Designing a nanobody against a Lentilactobacillus bacteriocin

This site on a bacteriocin from Lentilactobacillus poses a problem of mixed chemistry. Its strands and neighbouring loops set leucines and aromatic rings among lysines, serines and asparagines, so a binder has to cover nonpolar surface while compensating polar groups for the water they lose. All structures and outcomes here are computed rather than measured, with each effect judged by comparing predicted interfaces.

Target sequence: MKTKTMIATGLLTAGLGLGAVSTTANAASWHKGTPSALRGKWKTKPWTQSGYKYDYRSFISAHKIISEVRGLNGGPSDMAAPTVQHARYKYLGNHLYKFKGTSLGTSPSSCYIKWKSHNHIVIKPWSNNKVFSYYRY

Starting nanobody: EVQLVESGGGLVQPGGSLRLSCAASGGTSSSGGWGWFRQAPGKEREFVAAIYSVFDLTAYADSVKGRFTISADNSKNTAYLQMNSLKPEDTAVYYCAKDKKDGDDDWGQGTLVTVSS

Structure prediction before any mutation:
């Protein structure tokens, strides 16, 4: 399905479970919560820094995205971006979603998530100009 | 506060081309996507194009697909709309938009494109 005015994409014959594709401006209602297809536990491939191994983990539930960096062999664990509480979302087309909400305090927080498959999503934290592949676990 | 300034509009004959620019300044967020929208007299504003560079993703309204190209230059904090094969139906005020962290987009004040013989 293609980009459109309003960027609403319905798969007419197969896509009853697919939502309408929308633009950032014209389909401008924010939906409460998170899309059910994105919910679950997600982690990146590990990396090594200073002899310790780490991964990022993101937990997407009905109304929250909570992320952490986790030490895998004795390094410290900590909170990470994105953290989006009281989440709302827009569908931007081509399996791309924008989320907004609040951080652990009351500060605004947001991110983008692109769905690749049941077991693979790509997350861009707002403040980071890079994307990260996450895999369901 | 981010300010967006569009430029490049004007009068052009059918079949002609124009290139619009949108420069962002004043506390600019570099993370969000860019969009172009347009509004003809008496009509609702409609989507034209969007770009999300970090995802290598562009999107276009069906009415402009194949004729218009959106691009962005992050080093200049600027987005562009190349408009080719212009038709009278493309006559509108064109607005750029930039996604922002905590809400709806920031918007420019618009640039007029008139396609007339």

Residues are numbered sequentially along each chain, not by an antibody scheme. Each trial modifies the best design so far, initially the starting nanobody, and is compared with it.

Trial 1 puts isoleucine in place of Thr58 in CDR2, and predicted affinity is lower. The threonine only grazes target Asn94, and isoleucine finds no lasting partner. The cost may come from a shift in pose, in which binder Ser31 and Gly33 lose their hydrogen bonds to target Asn129 and Tyr112.

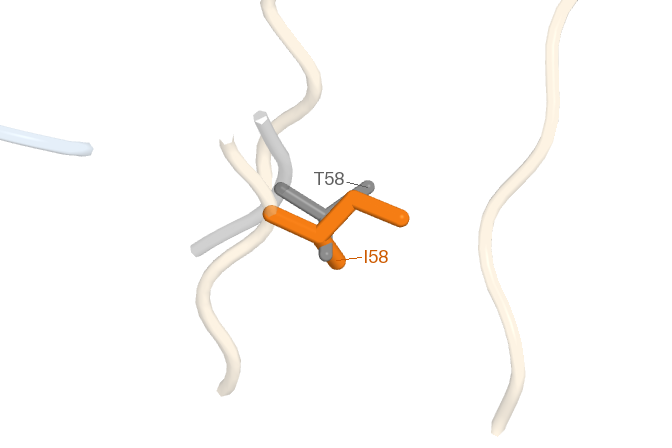
Isoleucine in place of Thr58, with the old side chain gray and the new one orange; target residues, blue in close-ups, are too distant to appear here. These views use one predicted model apiece and draw its polar contacts as dashes; some don't hold up in repeat predictions, and the text doesn't count them.

With aspartate in place of Tyr52 in CDR2, trial 2 gives a far poorer predicted binder. The tyrosine lies against target Leu92, Leu96 and Tyr112, whereas the variant cannot be placed reliably. A short, charged side chain probably suits this nonpolar patch badly.

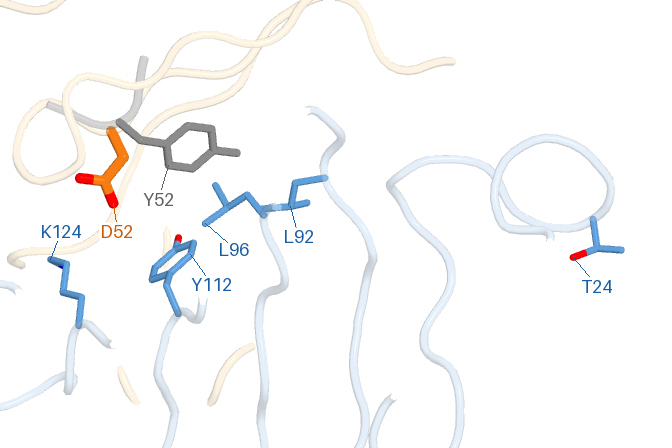
Aspartate in place of Tyr52, with target Leu92, Leu96 and Tyr112.

Trial 3 tests tyrosine in place of Ser31 in CDR1, and predicted affinity is about the same. Serine hydrogen-bonds to target Asn129 and the Trp126 backbone. Tyrosine instead lies along the target loop from Trp126 to Asn129, and its backbone bonds to target Lys124. As the pose shifts, binder Phe37 meets target Thr23, but binder Lys101 loses its bond to target Pro108. Gains and losses appear to cancel.

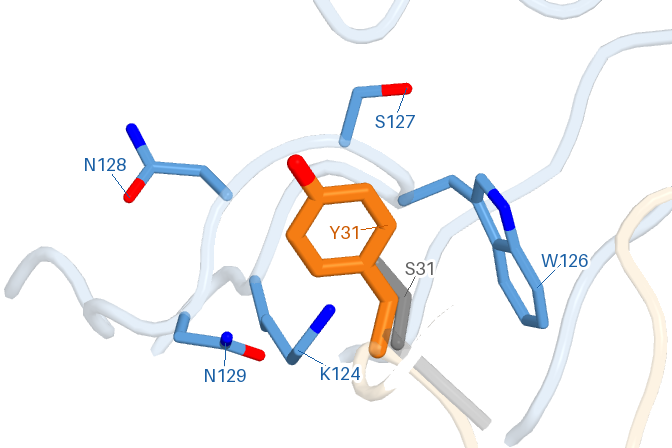
Tyrosine in place of Ser31, with target Lys124 and Trp126 through Asn129.

Serine in place of Gly33 in CDR1, in trial 4, leaves the modelled interaction essentially unchanged. Glycine bonds to target Tyr112 through its backbone, and serine bonds to the same partner. In the adjusted pose, binder Ser30 gains hydrogen bonds while Ser31 loses its own, and binder Asp99 no longer nestles against target Lys98, apparently an even trade.

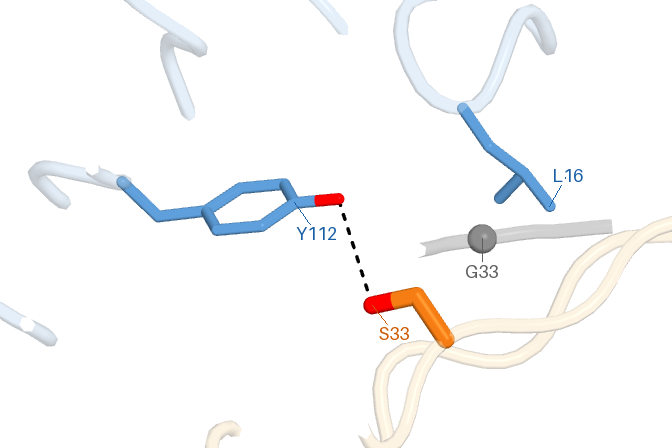
Serine in place of Gly33, with target Leu16 and Tyr112.

In trial 5, serine in place of Asp99 in CDR3 is expected to reduce affinity sharply. Aspartate forms a salt bridge with target Lys98 and a hydrogen bond with target Tyr112. The variant has no dependable pose, plausibly because serine lacks both the charge and the reach.

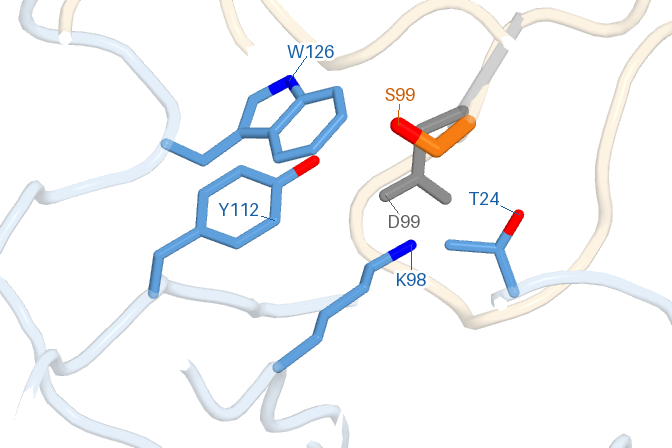
Serine in place of Asp99, overlaid on the earlier pose, with target Lys98 and Tyr112.

Trial 6 combines threonine in place of Leu57 in CDR2 with tryptophan in place of Lys101 in CDR3, and the modelled interaction gets much weaker. The leucine rests on target Asn94 and Leu96, while the lysine bonds to target Pro108 and Ser110 and leans on Trp126. The new arrangement is uncertain, and this trial cannot divide the loss between the substitutions.

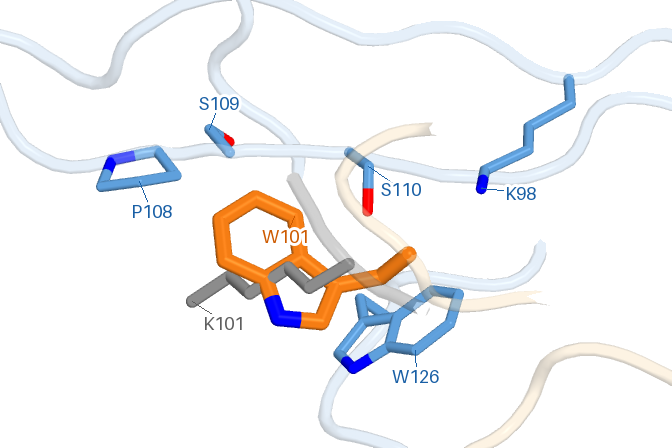
Tryptophan in place of Lys101, overlaid on the earlier pose, with target Pro108, Ser110 and Trp126.

Glutamine in place of Leu57 and tryptophan in place of Gly103 make the trial 7 design far less likely to bind, by the model. The glycine, in CDR3, only brushes target Trp30, Lys98 and Lys100. No reliable pose emerges, and either added polarity beside target Leu96 or added bulk in CDR3 could be responsible.

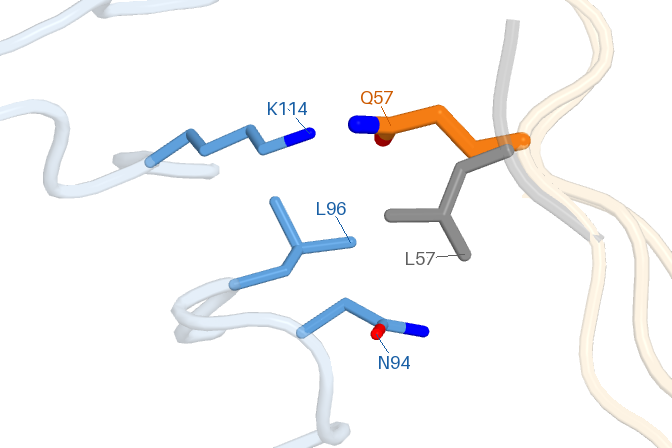
Glutamine in place of Leu57, overlaid on the earlier pose, with target Asn94, Leu96 and Lys114.

Trial 8 puts alanine in place of Phe55 in CDR2, and predicted affinity is far lower. The ring sits among target Leu96, Tyr112, Lys114, Lys124 and Val131, where even the lysines offer nonpolar surface along their stems. A methyl group probably cannot fill this space, and the model finds no convincing placement.

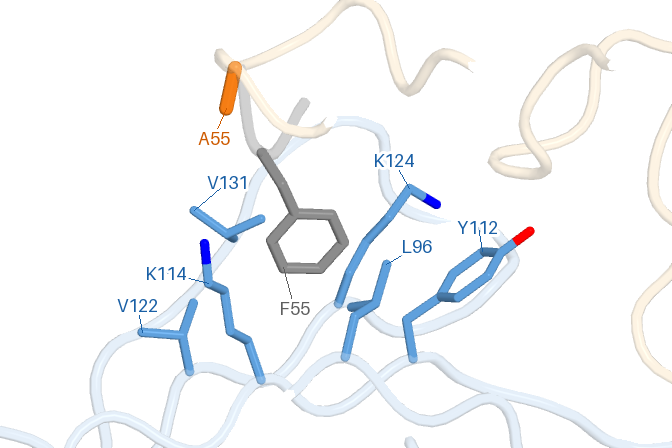
Alanine in place of Phe55, overlaid on the earlier pose, with target Leu96, Tyr112 and Val131.

Trial 9 pairs methionine in place of Ser30 in CDR1 with lysine in place of Ala59 in CDR2, giving a much poorer predicted binder. The serine hardly reaches target Asn129, the alanine has no steady partner, and the variant's pose is unresolved. The contacts do not explain this loss.

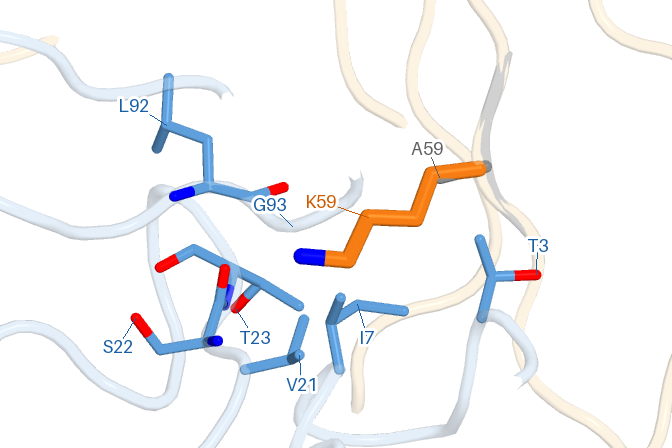
Lysine in place of Ala59, overlaid on the earlier pose, with target Val21, Thr23 and Leu92.

With tryptophan in place of Gly32 in CDR1, the modelled interaction in trial 10 gets far weaker. Glycine lightly touches target Tyr112 and Trp126. The large indole may crowd them or distort the binder's loop, though there is no trustworthy pose to confirm this.

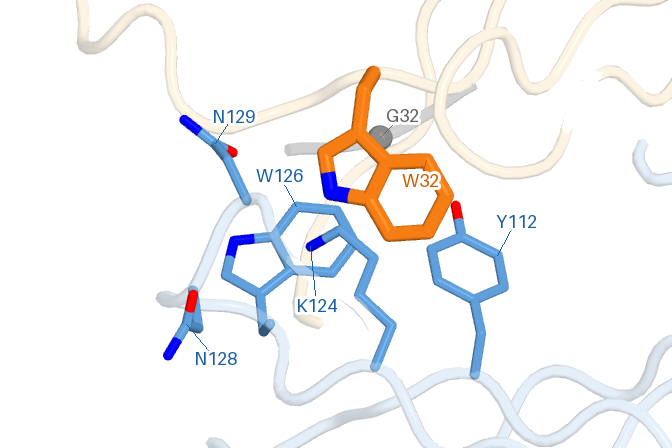
Tryptophan in place of Gly32, overlaid on the earlier pose, with target Tyr112, Lys124 and Trp126.

Trial 11 tests threonine in place of Leu57 alone, which is expected to reduce affinity. Threonine stays against target Asn94 and hydrogen-bonds to Lys114, but gives up Leu96. The shifted pose also brings binder Phe55 onto target Val122 and bonds the binder's Thr58 backbone to target Asn94. These additions seemingly fail to repay the lost nonpolar contact.

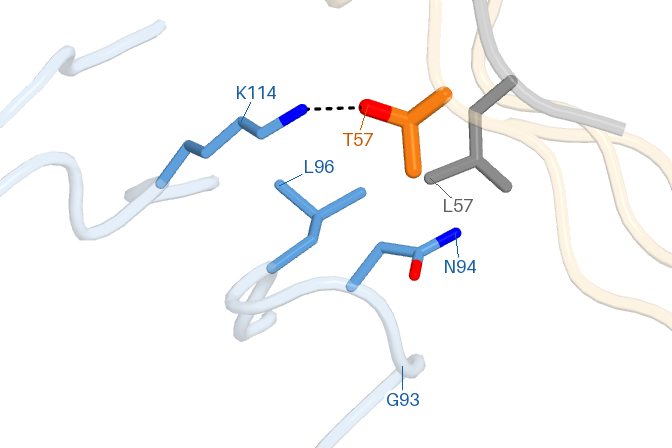
Threonine in place of Leu57, with target Asn94, Leu96 and Lys114.

In trial 12, isoleucine in place of Ser30 leaves predicted affinity about level. A glancing contact with target Asn129 becomes closer packing, but a hydrocarbon against a polar amide probably earns little.

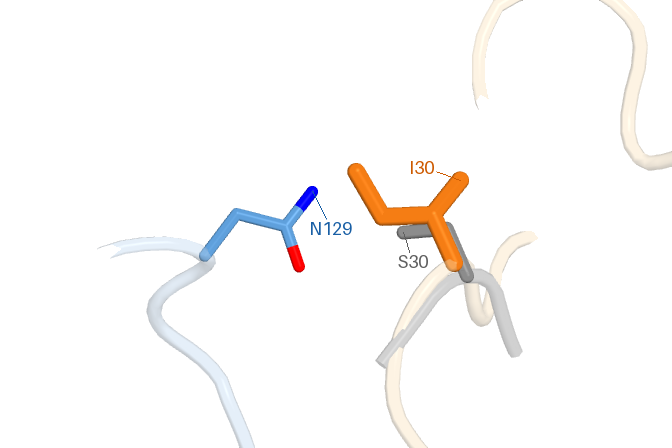
Isoleucine in place of Ser30, with target Asn129.

Trial 13 has glycine in place of Tyr52 and serine in place of Lys101, and the design is far less likely to bind, by the model. It removes the ring covering target Leu92, Leu96 and Tyr112 and shortens the chain beside target Trp126, leaving no credible pose. Losing the ring could suffice, but the effects are not separated.

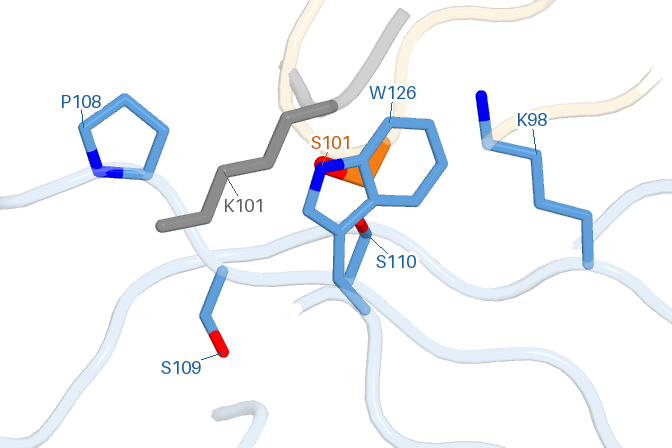
Serine in place of Lys101, overlaid on the earlier pose, with target Pro108, Ser110 and Trp126.

Glutamine in place of Phe55, in trial 14, lowers predicted affinity. The ring's contacts around target Leu96, Tyr112 and Val131 give way to an uncertain pose. The loss is milder than with alanine, perhaps because glutamine retains some bulk, though its amide is a poor substitute for an aromatic face.

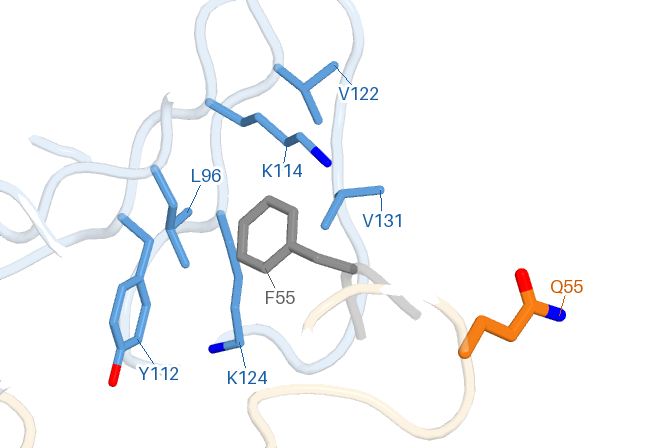
Glutamine in place of Phe55, overlaid on the earlier pose, with target Leu96, Tyr112 and Val131.

Trial 15 puts threonine in place of Tyr52, and the modelled interaction gets much weaker. Threonine is probably too short to span target Leu92, Leu96 and Tyr112, and its placement is unreliable. Since a neutral residue fares badly here too, aspartate's charge is unlikely to be the whole explanation for trial 2.

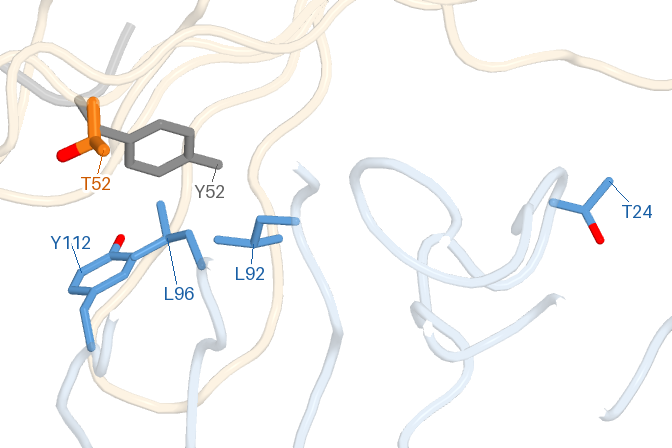
Threonine in place of Tyr52, with target Leu92, Leu96 and Tyr112.

In trial 16, tyrosine in place of Leu57 is expected to enhance affinity. Tyrosine keeps leucine's contacts with target Asn94 and Leu96, extends over Gly93 and hydrogen-bonds to the Leu92 backbone. The pose shifts, and binder Ser31 stops resting on target Trp126. Unlike threonine, tyrosine adds a polar bond while still covering target Leu96, which may explain the difference. The substitution is carried forward.

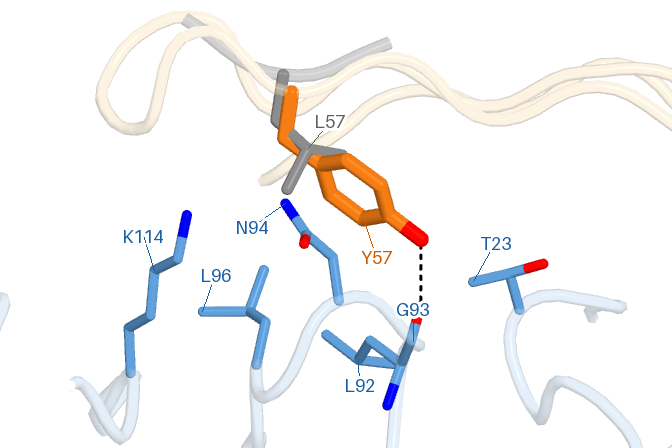
Tyrosine in place of Leu57, with target Leu92, Gly93, Asn94 and Leu96.

Trial 17 adds glutamate in place of Lys101, and predicted affinity is higher. Glutamate retains the backbone bond to target Ser110 and the contact with Trp126, and now fits against Pro108, Ser109 and Ser110. With the pose adjusted, binder Tyr52 reaches target Leu16 and binder Asp105 bonds to the backbone of target Gly17. Negative charge may also suit this lysine-rich face, although no new salt bridge appears. Glutamate joins Tyr57 in the best design so far.

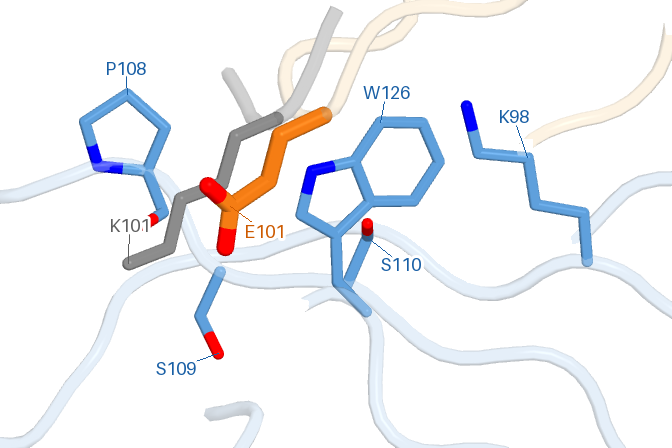
Glutamate in place of Lys101, with target Pro108, Ser109, Ser110 and Trp126.

Asparagine in place of Gly32 and glutamate in place of Asp105 together give a better predicted binder in trial 18. Where glycine made only light contact, asparagine settles against target Tyr112 and Trp126 and hydrogen-bonds to Lys124 and the Trp126 backbone. The glutamate, in CDR3, loses aspartate's bond to target Gly17 and merely skims Leu16. As the pose moves, binder Phe55 gains target Val122 and binder Tyr52 leaves target Leu16. A compact amide may fit where tryptophan does not, but neither substitution is tested alone, so the gain belongs to the pair. Both are kept.

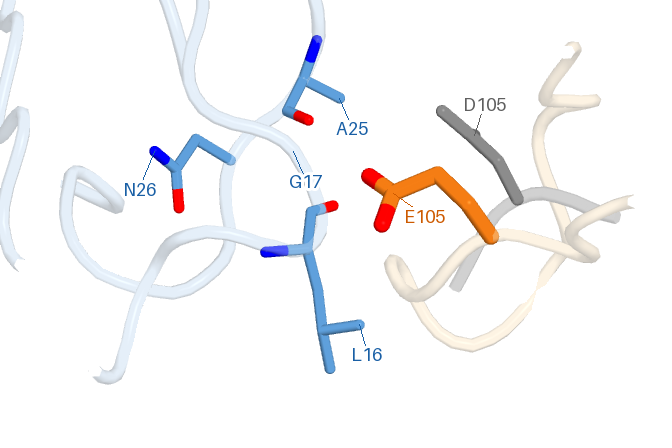
Glutamate in place of Asp105, with target Leu16 and Gly17.

The best design overall carries Asn32, Tyr57, Glu101 and Glu105. Its predicted affinity is far higher than the starting nanobody's, and its interface is modelled with confidence.

Final nanobody: EVQLVESGGGLVQPGGSLRLSCAASGGTSSSNGWGWFRQAPGKEREFVAAIYSVFDYTAYADSVKGRFTISADNSKNTAYLQMNSLKPEDTAVYYCAKDKEDGDEDWGQGTLVTVSS

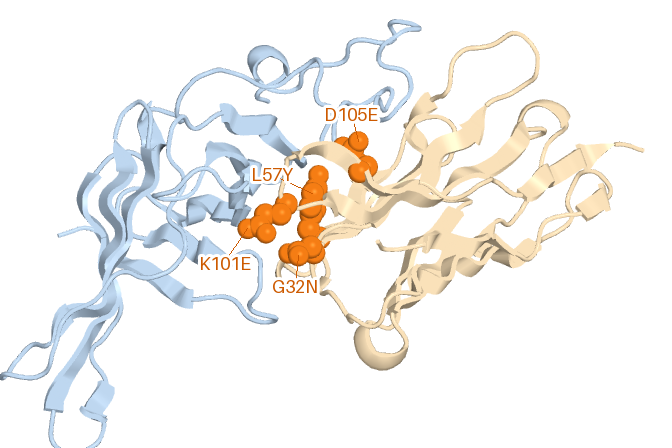
The final complex, with the target pale blue, the binder pale orange and side chains that differ from the start as orange spheres.

On this target, the predictions favor aromatic side chains at binder positions 52, 55 and 57, covering the patch around target Leu92, Leu96 and Tyr112, with tyrosine at 57 also bonding to the target backbone. In CDR3 they favor aspartate at 99, paired with target Lys98, and glutamate at 101, lying along target Pro108 to Ser110. Asparagine at binder position 32 appears to suit target Lys124 and Trp126, though it is supported only together with Glu105. Binder positions 30, 31 and 33 tolerate the single substitutions tried, without benefit. The predictions argue against replacing the CDR2 rings with smaller or more polar side chains, removing the acid at 99, putting a bulky ring at 32, or giving up cover of target Leu96 in exchange for a hydrogen bond.